# A nanobody against the ribonuclease P protein

Target, the protein component of ribonuclease P from Bacteroidota: MMVRHTFGKAERLKSRKSIDALFKEGQRFNMGSIRVLYRPVAQSGIRVGVGVSARQFKLAVERNRVKRLLRESYRLQKQILAPVVEHCKGLDVFFIYTAPAMPVYSALAPQMEKILTKLNTILAKESN

Starting design, a 120-residue nanobody (VHH): DVQLVESGGGLVQAGGSLRLSCAASGFTGRVIYMYWGRQAPGKGREWVSGIDSEDGANAYASSVKGRFTISRDNAKNTLYLQMNNLKPEDTALYYCARIVRVGIPVPAYWGQGTQVTVSS

Folding the sequences together gives this model.
């Protein structure tokens, strides 16, 4: 079975309306240095947004590097969420890096694994 | 070579029972999640039941809760689905799946499935 590890435009959460709904109506938790907001949606598929505090990272190049690392840590592990797609039609999720230090991939990846595994558990229990 | 092989499907009358098995072999990584899904003709895939490998918590789709029971035997590396009080709408190809941390990226694996047909 082929495993795809792409992160295309359709998988990006970009709509202001969708992001606003996520921040107003979504559930949230923290895991290590990452804050997670999530909301089941009727649209099929998983849409992902990433963020970082401009207070913590003053330069745009720094913020873009953090966002790229967050996206990469998700992209390489996104198959952990395969059950979520089968539980509900779709999911909007937003990852926010909240620590002051520039992250490295090896520190983010274990946190992302735990986040995605927790999302499976939360969403499986809620669909019951 | 990693494999997931489902068995135990067949033709059964409404109200009957079947027990599905999913034998796993060749896996060397850490299992994160195991689940059963099904796909009826002309329909999309539907998650049926799953087990979180860390804490053993299980969950069921509302359409099967109270009728189906998921279980595992770690010594035999096998996942089970006991299906009771079967209904014609349970007719589908049933497949098992695993999410396994073998390395990066983290892959998901699916079996080919076993057919369950419930006659009225």
């Amino acid at each position: 079975m082929m495993v795809r590890h792409t992160f295309g435009k359709a998988e990006r959460l970009k709509s202001r309306k969708s992001i606003d709904a996520l921040f107003k109506e979504g559930q949230r938790f923290n895991m290590g240095s990452i804050r997670v907001l999530y909301r089941p949606v009727a649209q099929s598929g998983i849409r992902v947004g990433v963020g970082v505090s401009a207070r913590q990272f003053k330069l745009a190049v720094e913020r873009n590097r953090v966002k790229r690392l967050l996206r990469e840590s998700y992209r390489l592990q996104k198959q952990i969420l395969a059950p979520v797609v089968e539980h509900c039609k779709g999911l909007d999720v937003f990852f926010i890096y909240t620590a002051p230090a520039m992250p490295v991939y090896s520190a983010l990846a274990p946190q992302m694994e735990k986040i995605l595994t927790k999302l499976n558990t939360i969403l499986a229990k809620e669909s019951n | 070579d990693v494999q997931l092989v489902e068995s135990g499907g067949g033709l059964v009358q409404a109200g009957g029972s079947l027990r599905l098995s999913c034998a796993a072999s060749g896996f060397t990584g850490r299992v994160i999640y195991m689940y059963w899904g099904r796909q009826a003709p002309g329909k999309g895939r539907e998650w049926v039941s799953g087990i979180d490998s860390e804490d053993g918590a299980n969950a069921y789709a509302s359409s099967v809760k109270g009728r189906f029971t998921i279980s595992r035997d770690n010594a035999k590396n096998t996942l089970y689905l006991q299906m009771n009080n079967l209904k014609p709408e349970d007719t589908a190809l049933y497949y098992c799946a695993r999410i396994v941390r073998v390395g990066i990226p983290v892959p998901a694996y699916w079996g080919q499935g076993t057919q369950v047909t419930v006659s009225s």

The site lies mainly on the target's helices, along L76 to H87 and E113 to K125, together with Y105 and the N-terminal loop. The starting nanobody meets it with CDR1, CDR3 and framework residues such as W47 and Y95. Numbering is sequential along each chain and follows no antibody scheme.

Every structure and every verdict on binding here is computed, not measured. Each variant is made from, and compared with, the running best, which at first is the starting design.

## The CDR loops and the target's helices

Does R30K, in CDR1, favour or disfavour binding?

Result: It is predicted to disfavour binding. The binder's R30 forms a salt bridge with target E113, and with lysine the complex cannot be placed reliably. Since the charge is retained, arginine's longer reach or its broad guanidinium group may be what matters.

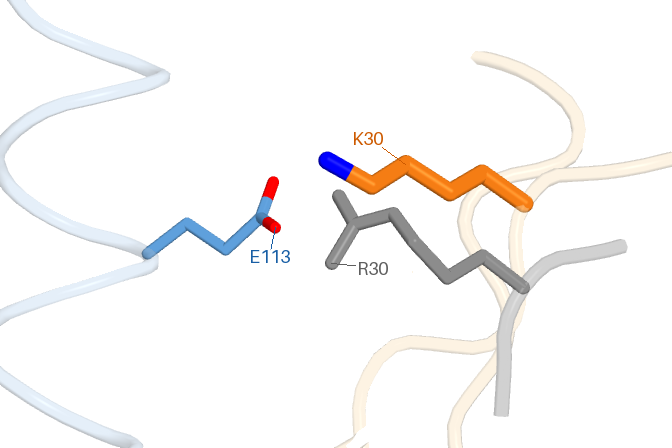
R30K beside target E113, with the old side chain gray, the new one orange and the target's residues blue. Each close-up shows one of several predicted models, with close polar atoms joined by dashes; a bond that most other predictions lack is treated as absent in the text.

Do the CDR3 substitutions R101H and A108F raise binding?

Result: They don't; predicted binding falls sharply. In the running best, R101 hydrogen-bonds to target Q77 and pairs with target E113, while A108 rests against target Q79. The variant has no dependable pose. A shorter, mostly neutral histidine would probably lose the salt bridge, and phenylalanine may crowd its neighbours, but their effects cannot be separated.

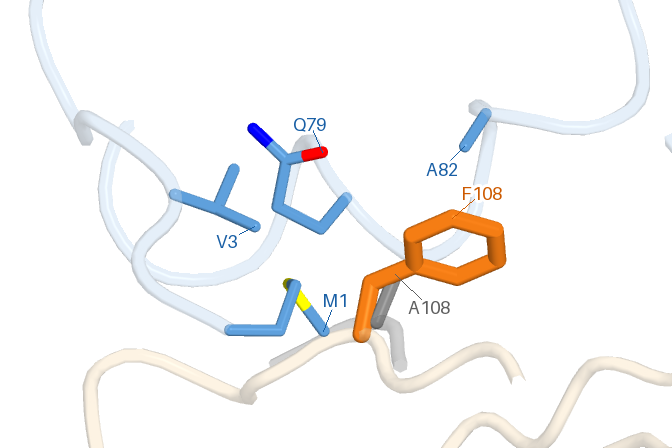
A108F with target M1, V3, Q79 and A82.

Does A57K, in CDR2, compromise binding?

Result: No, predicted binding is about the same. Neither alanine nor lysine keeps a lasting contact with the target, so the added charge appears to find no partner. The substitution is not kept.

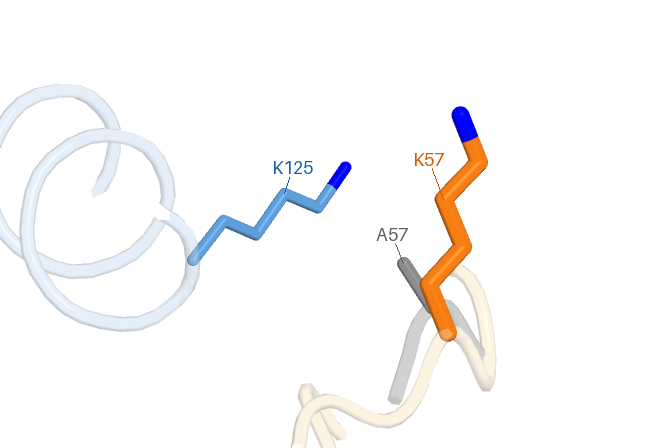
A57K with target K125.

Do R30F and I32L, both in CDR1, favour or disfavour binding?

Result: They disfavour it in the prediction. Phenylalanine cannot replace the salt bridge from binder R30 to target E113, and leucine reshapes the side chain that lies against target I80 and E113. Either could be responsible, and the variant's placement is too uncertain to tell.

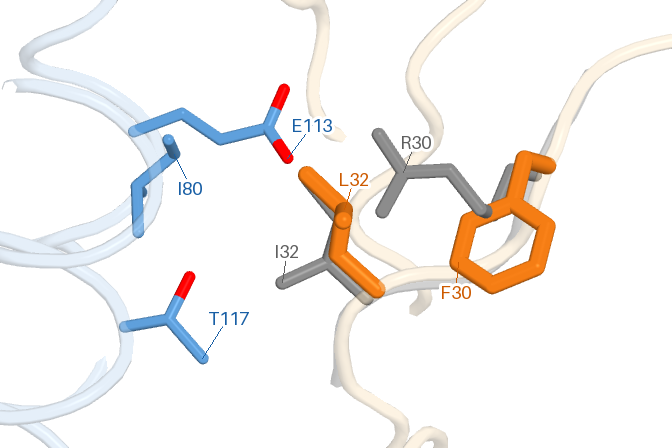
R30F and I32L with target I80, E113 and T117.

Does combining Y35W in CDR1 with R101H and P105F in CDR3 raise binding?

Result: It doesn't; computed binding is much lower. Beforehand, binder Y35 sits against target P83 and E86, R101 engages target Q77 and E113, and P105 touches target H5 and L76. No trustworthy pose emerges afterwards. R101H is again part of a large drop, which makes it a suspect, though the two bulkier rings could also contribute.

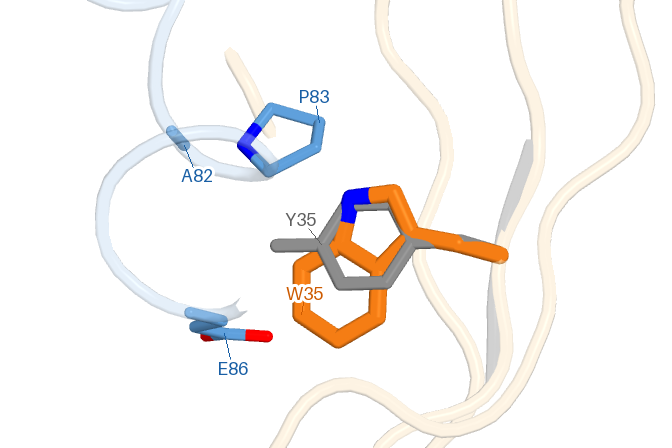
Y35W with target A82, P83 and E86, the variant laid onto the earlier design's pose.

## Around target L76, I80 and P83

Does V106K, in CDR3, compromise binding?

Result: Yes, predicted binding is badly compromised. Binder V106 makes a backbone-to-backbone hydrogen bond with target L76 and nestles against target Q77 and I80. The lysine variant cannot be positioned with confidence. A long, charged side chain is plausibly hard to accommodate on this partly hydrophobic patch.

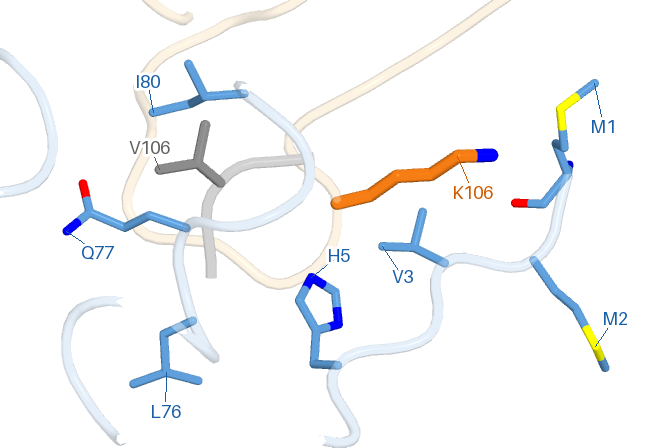
V106K with target H5, L76, Q77, I80 and the N-terminal residues, the variant laid onto the earlier design's pose.

Does V106A favour or disfavour binding?

Result: It is predicted to disfavour binding strongly. Alanine removes the branches with which valine can reach target Q77 and I80, and the pose becomes uncertain. The backbone groups are unchanged, which suggests that side-chain packing helps hold this part of CDR3 in place.

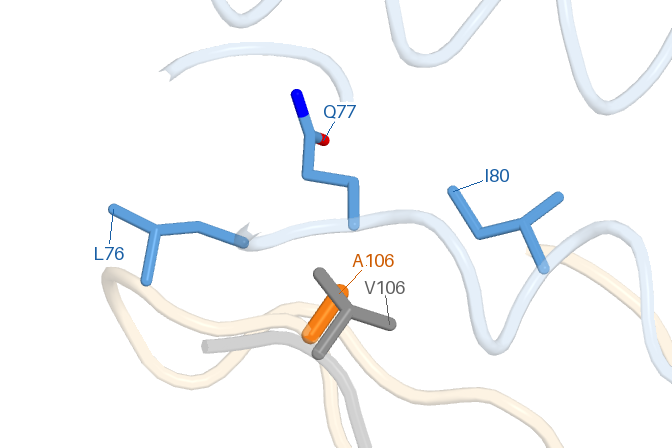
V106A with target L76, Q77 and I80.

Do I99V and I104V, both in CDR3, raise binding?

Result: They don't; they lower modelled binding. Binder I99 lies against target I80 and P83, and I104 against target L76. Each substitution removes just one carbon, which may loosen the hydrophobic fit. With no reliable pose and both made together, neither can be singled out.

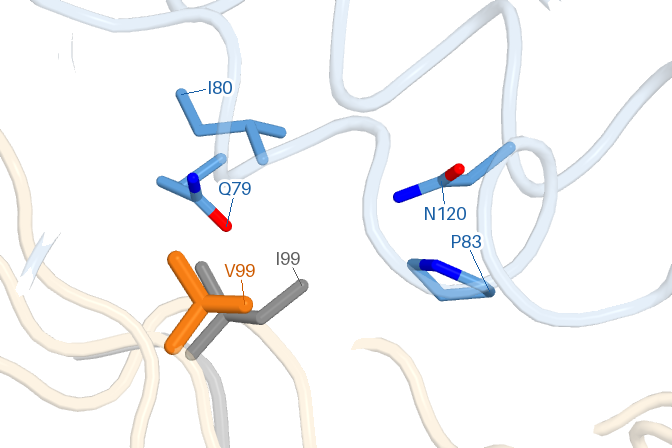
I99V with target Q79, I80, P83 and N120.

Do Y35R in CDR1 and P105S in CDR3 compromise binding?

Result: Yes, severely, according to the prediction. The binder gives up an aromatic ring against target P83 and E86, and a proline against target H5 and L76. Arginine could in principle pair with E86, but no convincing complex appears. Lost ring packing and a more flexible CDR3 are both possible causes.

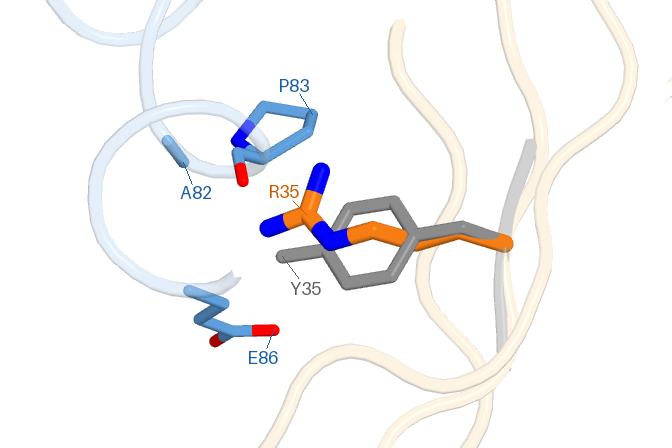
Y35R with target A82, P83 and E86, the variant laid onto the earlier design's pose.

Does V106Q favour or disfavour binding?

Result: It does neither in the prediction, though the nanobody shifts its pose. Glutamine only grazes target V3 and Q79, in place of valine's contacts with target L76, Q77 and I80. Binder Y35 loses its packing and W47 its backbone hydrogen bond with target E86, and I104 leaves target L76.

In exchange, binder D52 meets target T117 and A59 meets target K125, while E54 comes close to the like-charged target E113. The new CDR2 packing may offset the losses, so glutamine need not be doing valine's job. The starting design remains the running best.

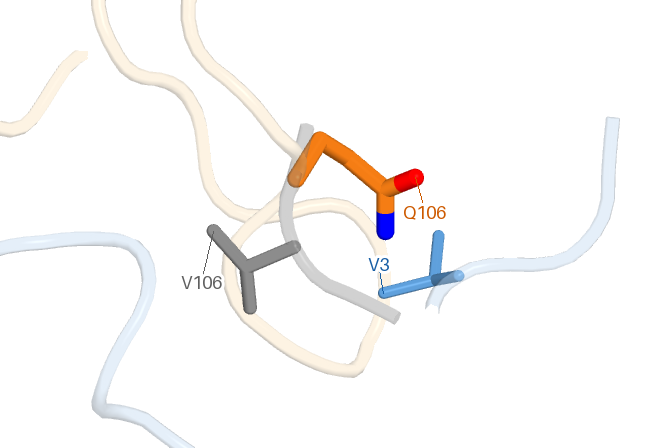
V106Q with target V3, the old binder laid onto the new pose.

## CDR2 and CDR3 across the site

Do A57D in CDR2 and I104R in CDR3 raise binding?

Result: They do, by a large predicted margin, and this variant becomes the running best. Where alanine had no stable contact, binder D57 forms a salt bridge with target K125. R104 still lies against target L76 and also reaches target Y105. Binder I99 gains contact with target Q79, while P105 lets go of target H5 and L76.

Charge pairing is an attractive explanation, and it fits the lack of benefit from lysine at position 57. Still, the substitutions arrive together, so neither can take sole credit.

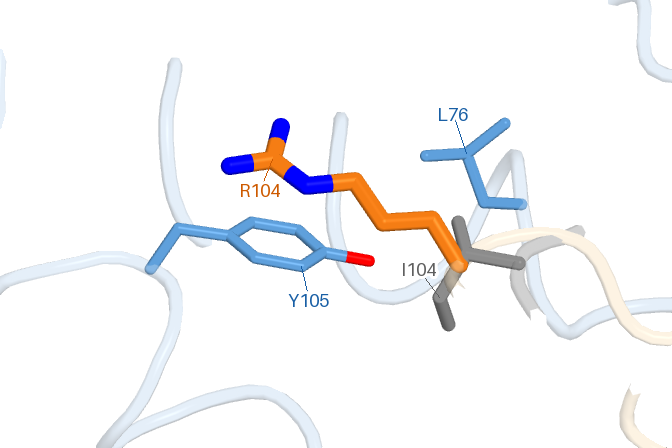
I104R with target L76 and Y105.

Does A108K, in CDR3, compromise binding?

Result: It doesn't; it strengthens predicted binding and is carried forward. In the running best, A108 only brushes target V3 and Q79. Lysine lies along Q79 and forms a salt bridge with target E86, and binder W110 gains contact with target M2. Lysine seems to suit this spot because its carbon chain supplies packing while its charged tip reaches an acid.

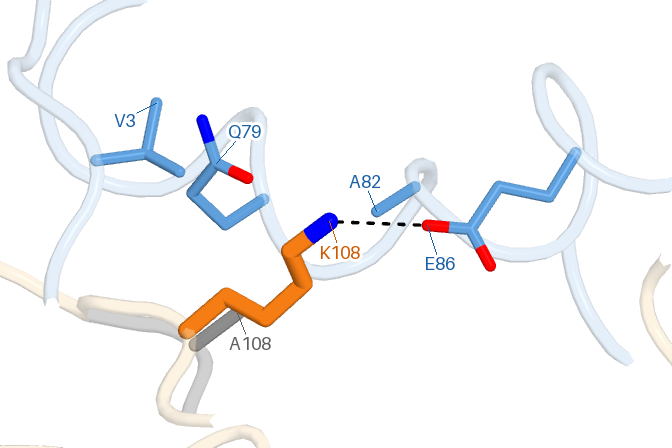
A108K with target V3, Q79, A82 and E86.

Does I99Y, in CDR3, favour or disfavour binding?

Result: It is computed to disfavour binding heavily. Binder I99 fits against target Q79, I80 and P83, and with tyrosine there is no credible pose. A large, rigid ring with a polar tip probably does not fit the space that isoleucine fills.

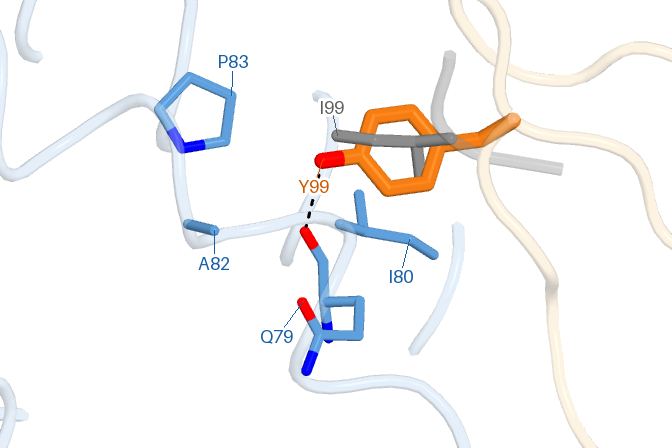
I99Y with target Q79, I80, A82 and P83.

## The target's N-terminal loop and Q79

Do D52N in CDR2, with R104I and P107V in CDR3, raise binding?

Result: They do in the prediction, and all three enter the running best. Binder N52, like the aspartate before it, only skims target T117 and T121. Position 104 returns to isoleucine and keeps its contact with target Y105. P107 rested against target M2 and H5, whereas V107 makes only glancing contact with these and target Q79. Binder I99 also loses target P83.

These contacts do not explain the gain. They do show that arginine is not required at position 104 to reach target Y105.

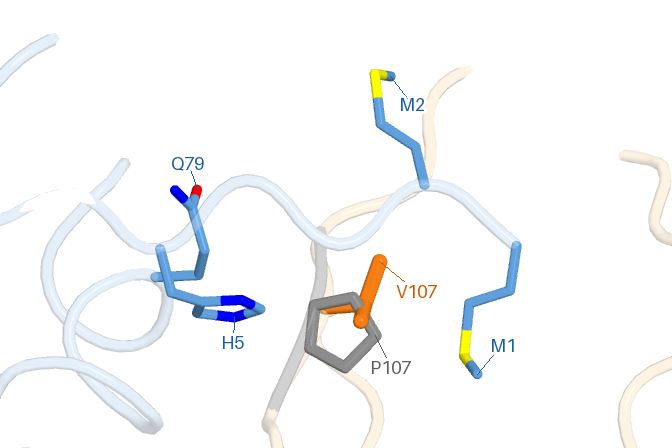
P107V with target M1, M2, H5 and Q79.

Do Y33L in CDR1, with V102P and V107Y in CDR3, compromise binding?

Result: Yes, modelled binding is compromised. Binder position 33 moves from target P83 to I80, and position 102 has no persistent contact before or after. Y107 settles against target V3 and H5, where valine made little contact, and P105 regains target L76. Binder E54, however, approaches target E113. That repulsion, the loss of the Y33 ring or a proline-constrained loop might outweigh the added packing.

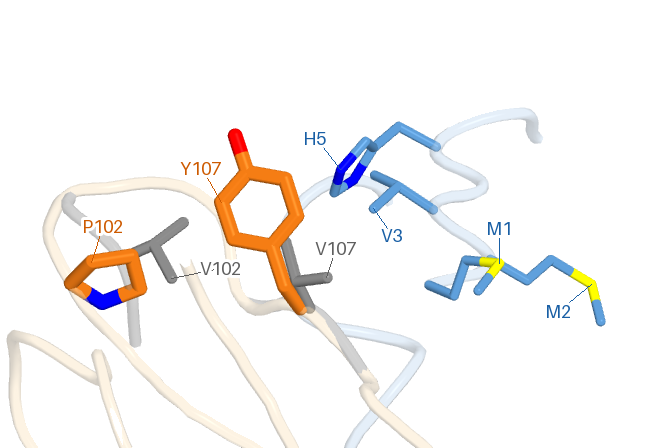
V107Y and V102P with target M1, M2, V3 and H5.

Does K108Q, in CDR3, favour or disfavour binding?

Result: It is expected to disfavour binding, so lysine stays. Glutamine loses the salt bridge with target E86 and only lightly touches target Q79, A82 and P83. Binder Y35 also loses its packing against E86, although Y33 gains target N120 and I99 regains target P83. Since glutamine is fairly long but neutral, this supports a role for the positive charge at position 108.

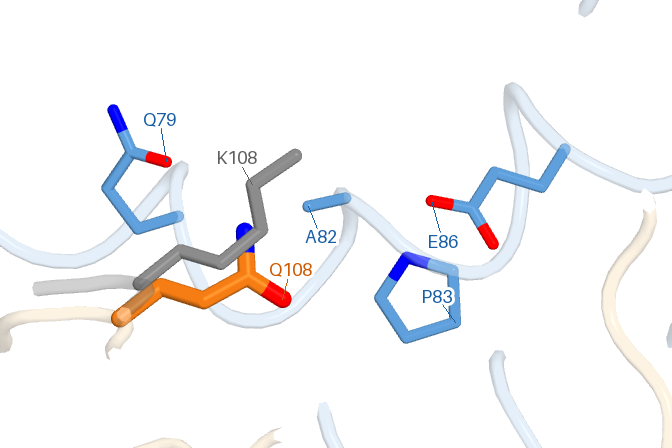
K108Q with target Q79, A82, P83 and E86.

## The whole interface

The best design overall carries D52N, A57D, P107V and A108K. It ranks far above the start in predicted binding, and its interface is modelled with confidence.

Its sequence: DVQLVESGGGLVQAGGSLRLSCAASGFTGRVIYMYWGRQAPGKGREWVSGINSEDGDNAYASSVKGRFTISRDNAKNTLYLQMNNLKPEDTALYYCARIVRVGIPVVKYWGQGTQVTVSS

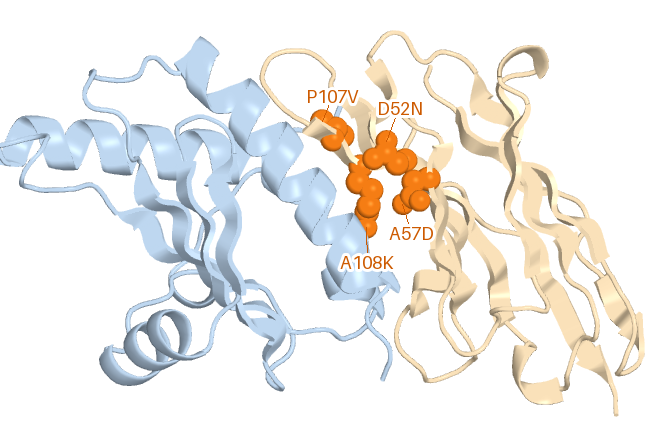
The final complex, with the target pale blue, the binder pale orange and the side chains that differ from the start as orange spheres.

What does this target want from a binder?

The predictions favour a close hydrophobic fit surrounded by complementary charges. Binder I32 and I99 cover target I80, the aromatic Y33, Y35 and W47 gather on target P83, and I104 meets target Y105. V106 lies against target Q77 and uses its backbone to hydrogen-bond with target L76 and H5.

Around this centre, the favoured design offers arginines at 30 and 101 to target E113, aspartate at 57 to target K125, and lysine at 108 to target E86, which also accepts hydrogen bonds from binder Y35 and Y95. Single substitutions support R30 and K108, while the case for D57 and R101 rests on contacts and combined changes.

The predictions argue against tyrosine at 99, alanine or lysine at 106, lysine at 30 and glutamine in place of lysine at 108. Glutamine at 106 is tolerated, but with a shifted pose and no gain. Overall, they favour keeping the branched side chains that fit the helices and giving the target's charged residues an oppositely charged partner within reach.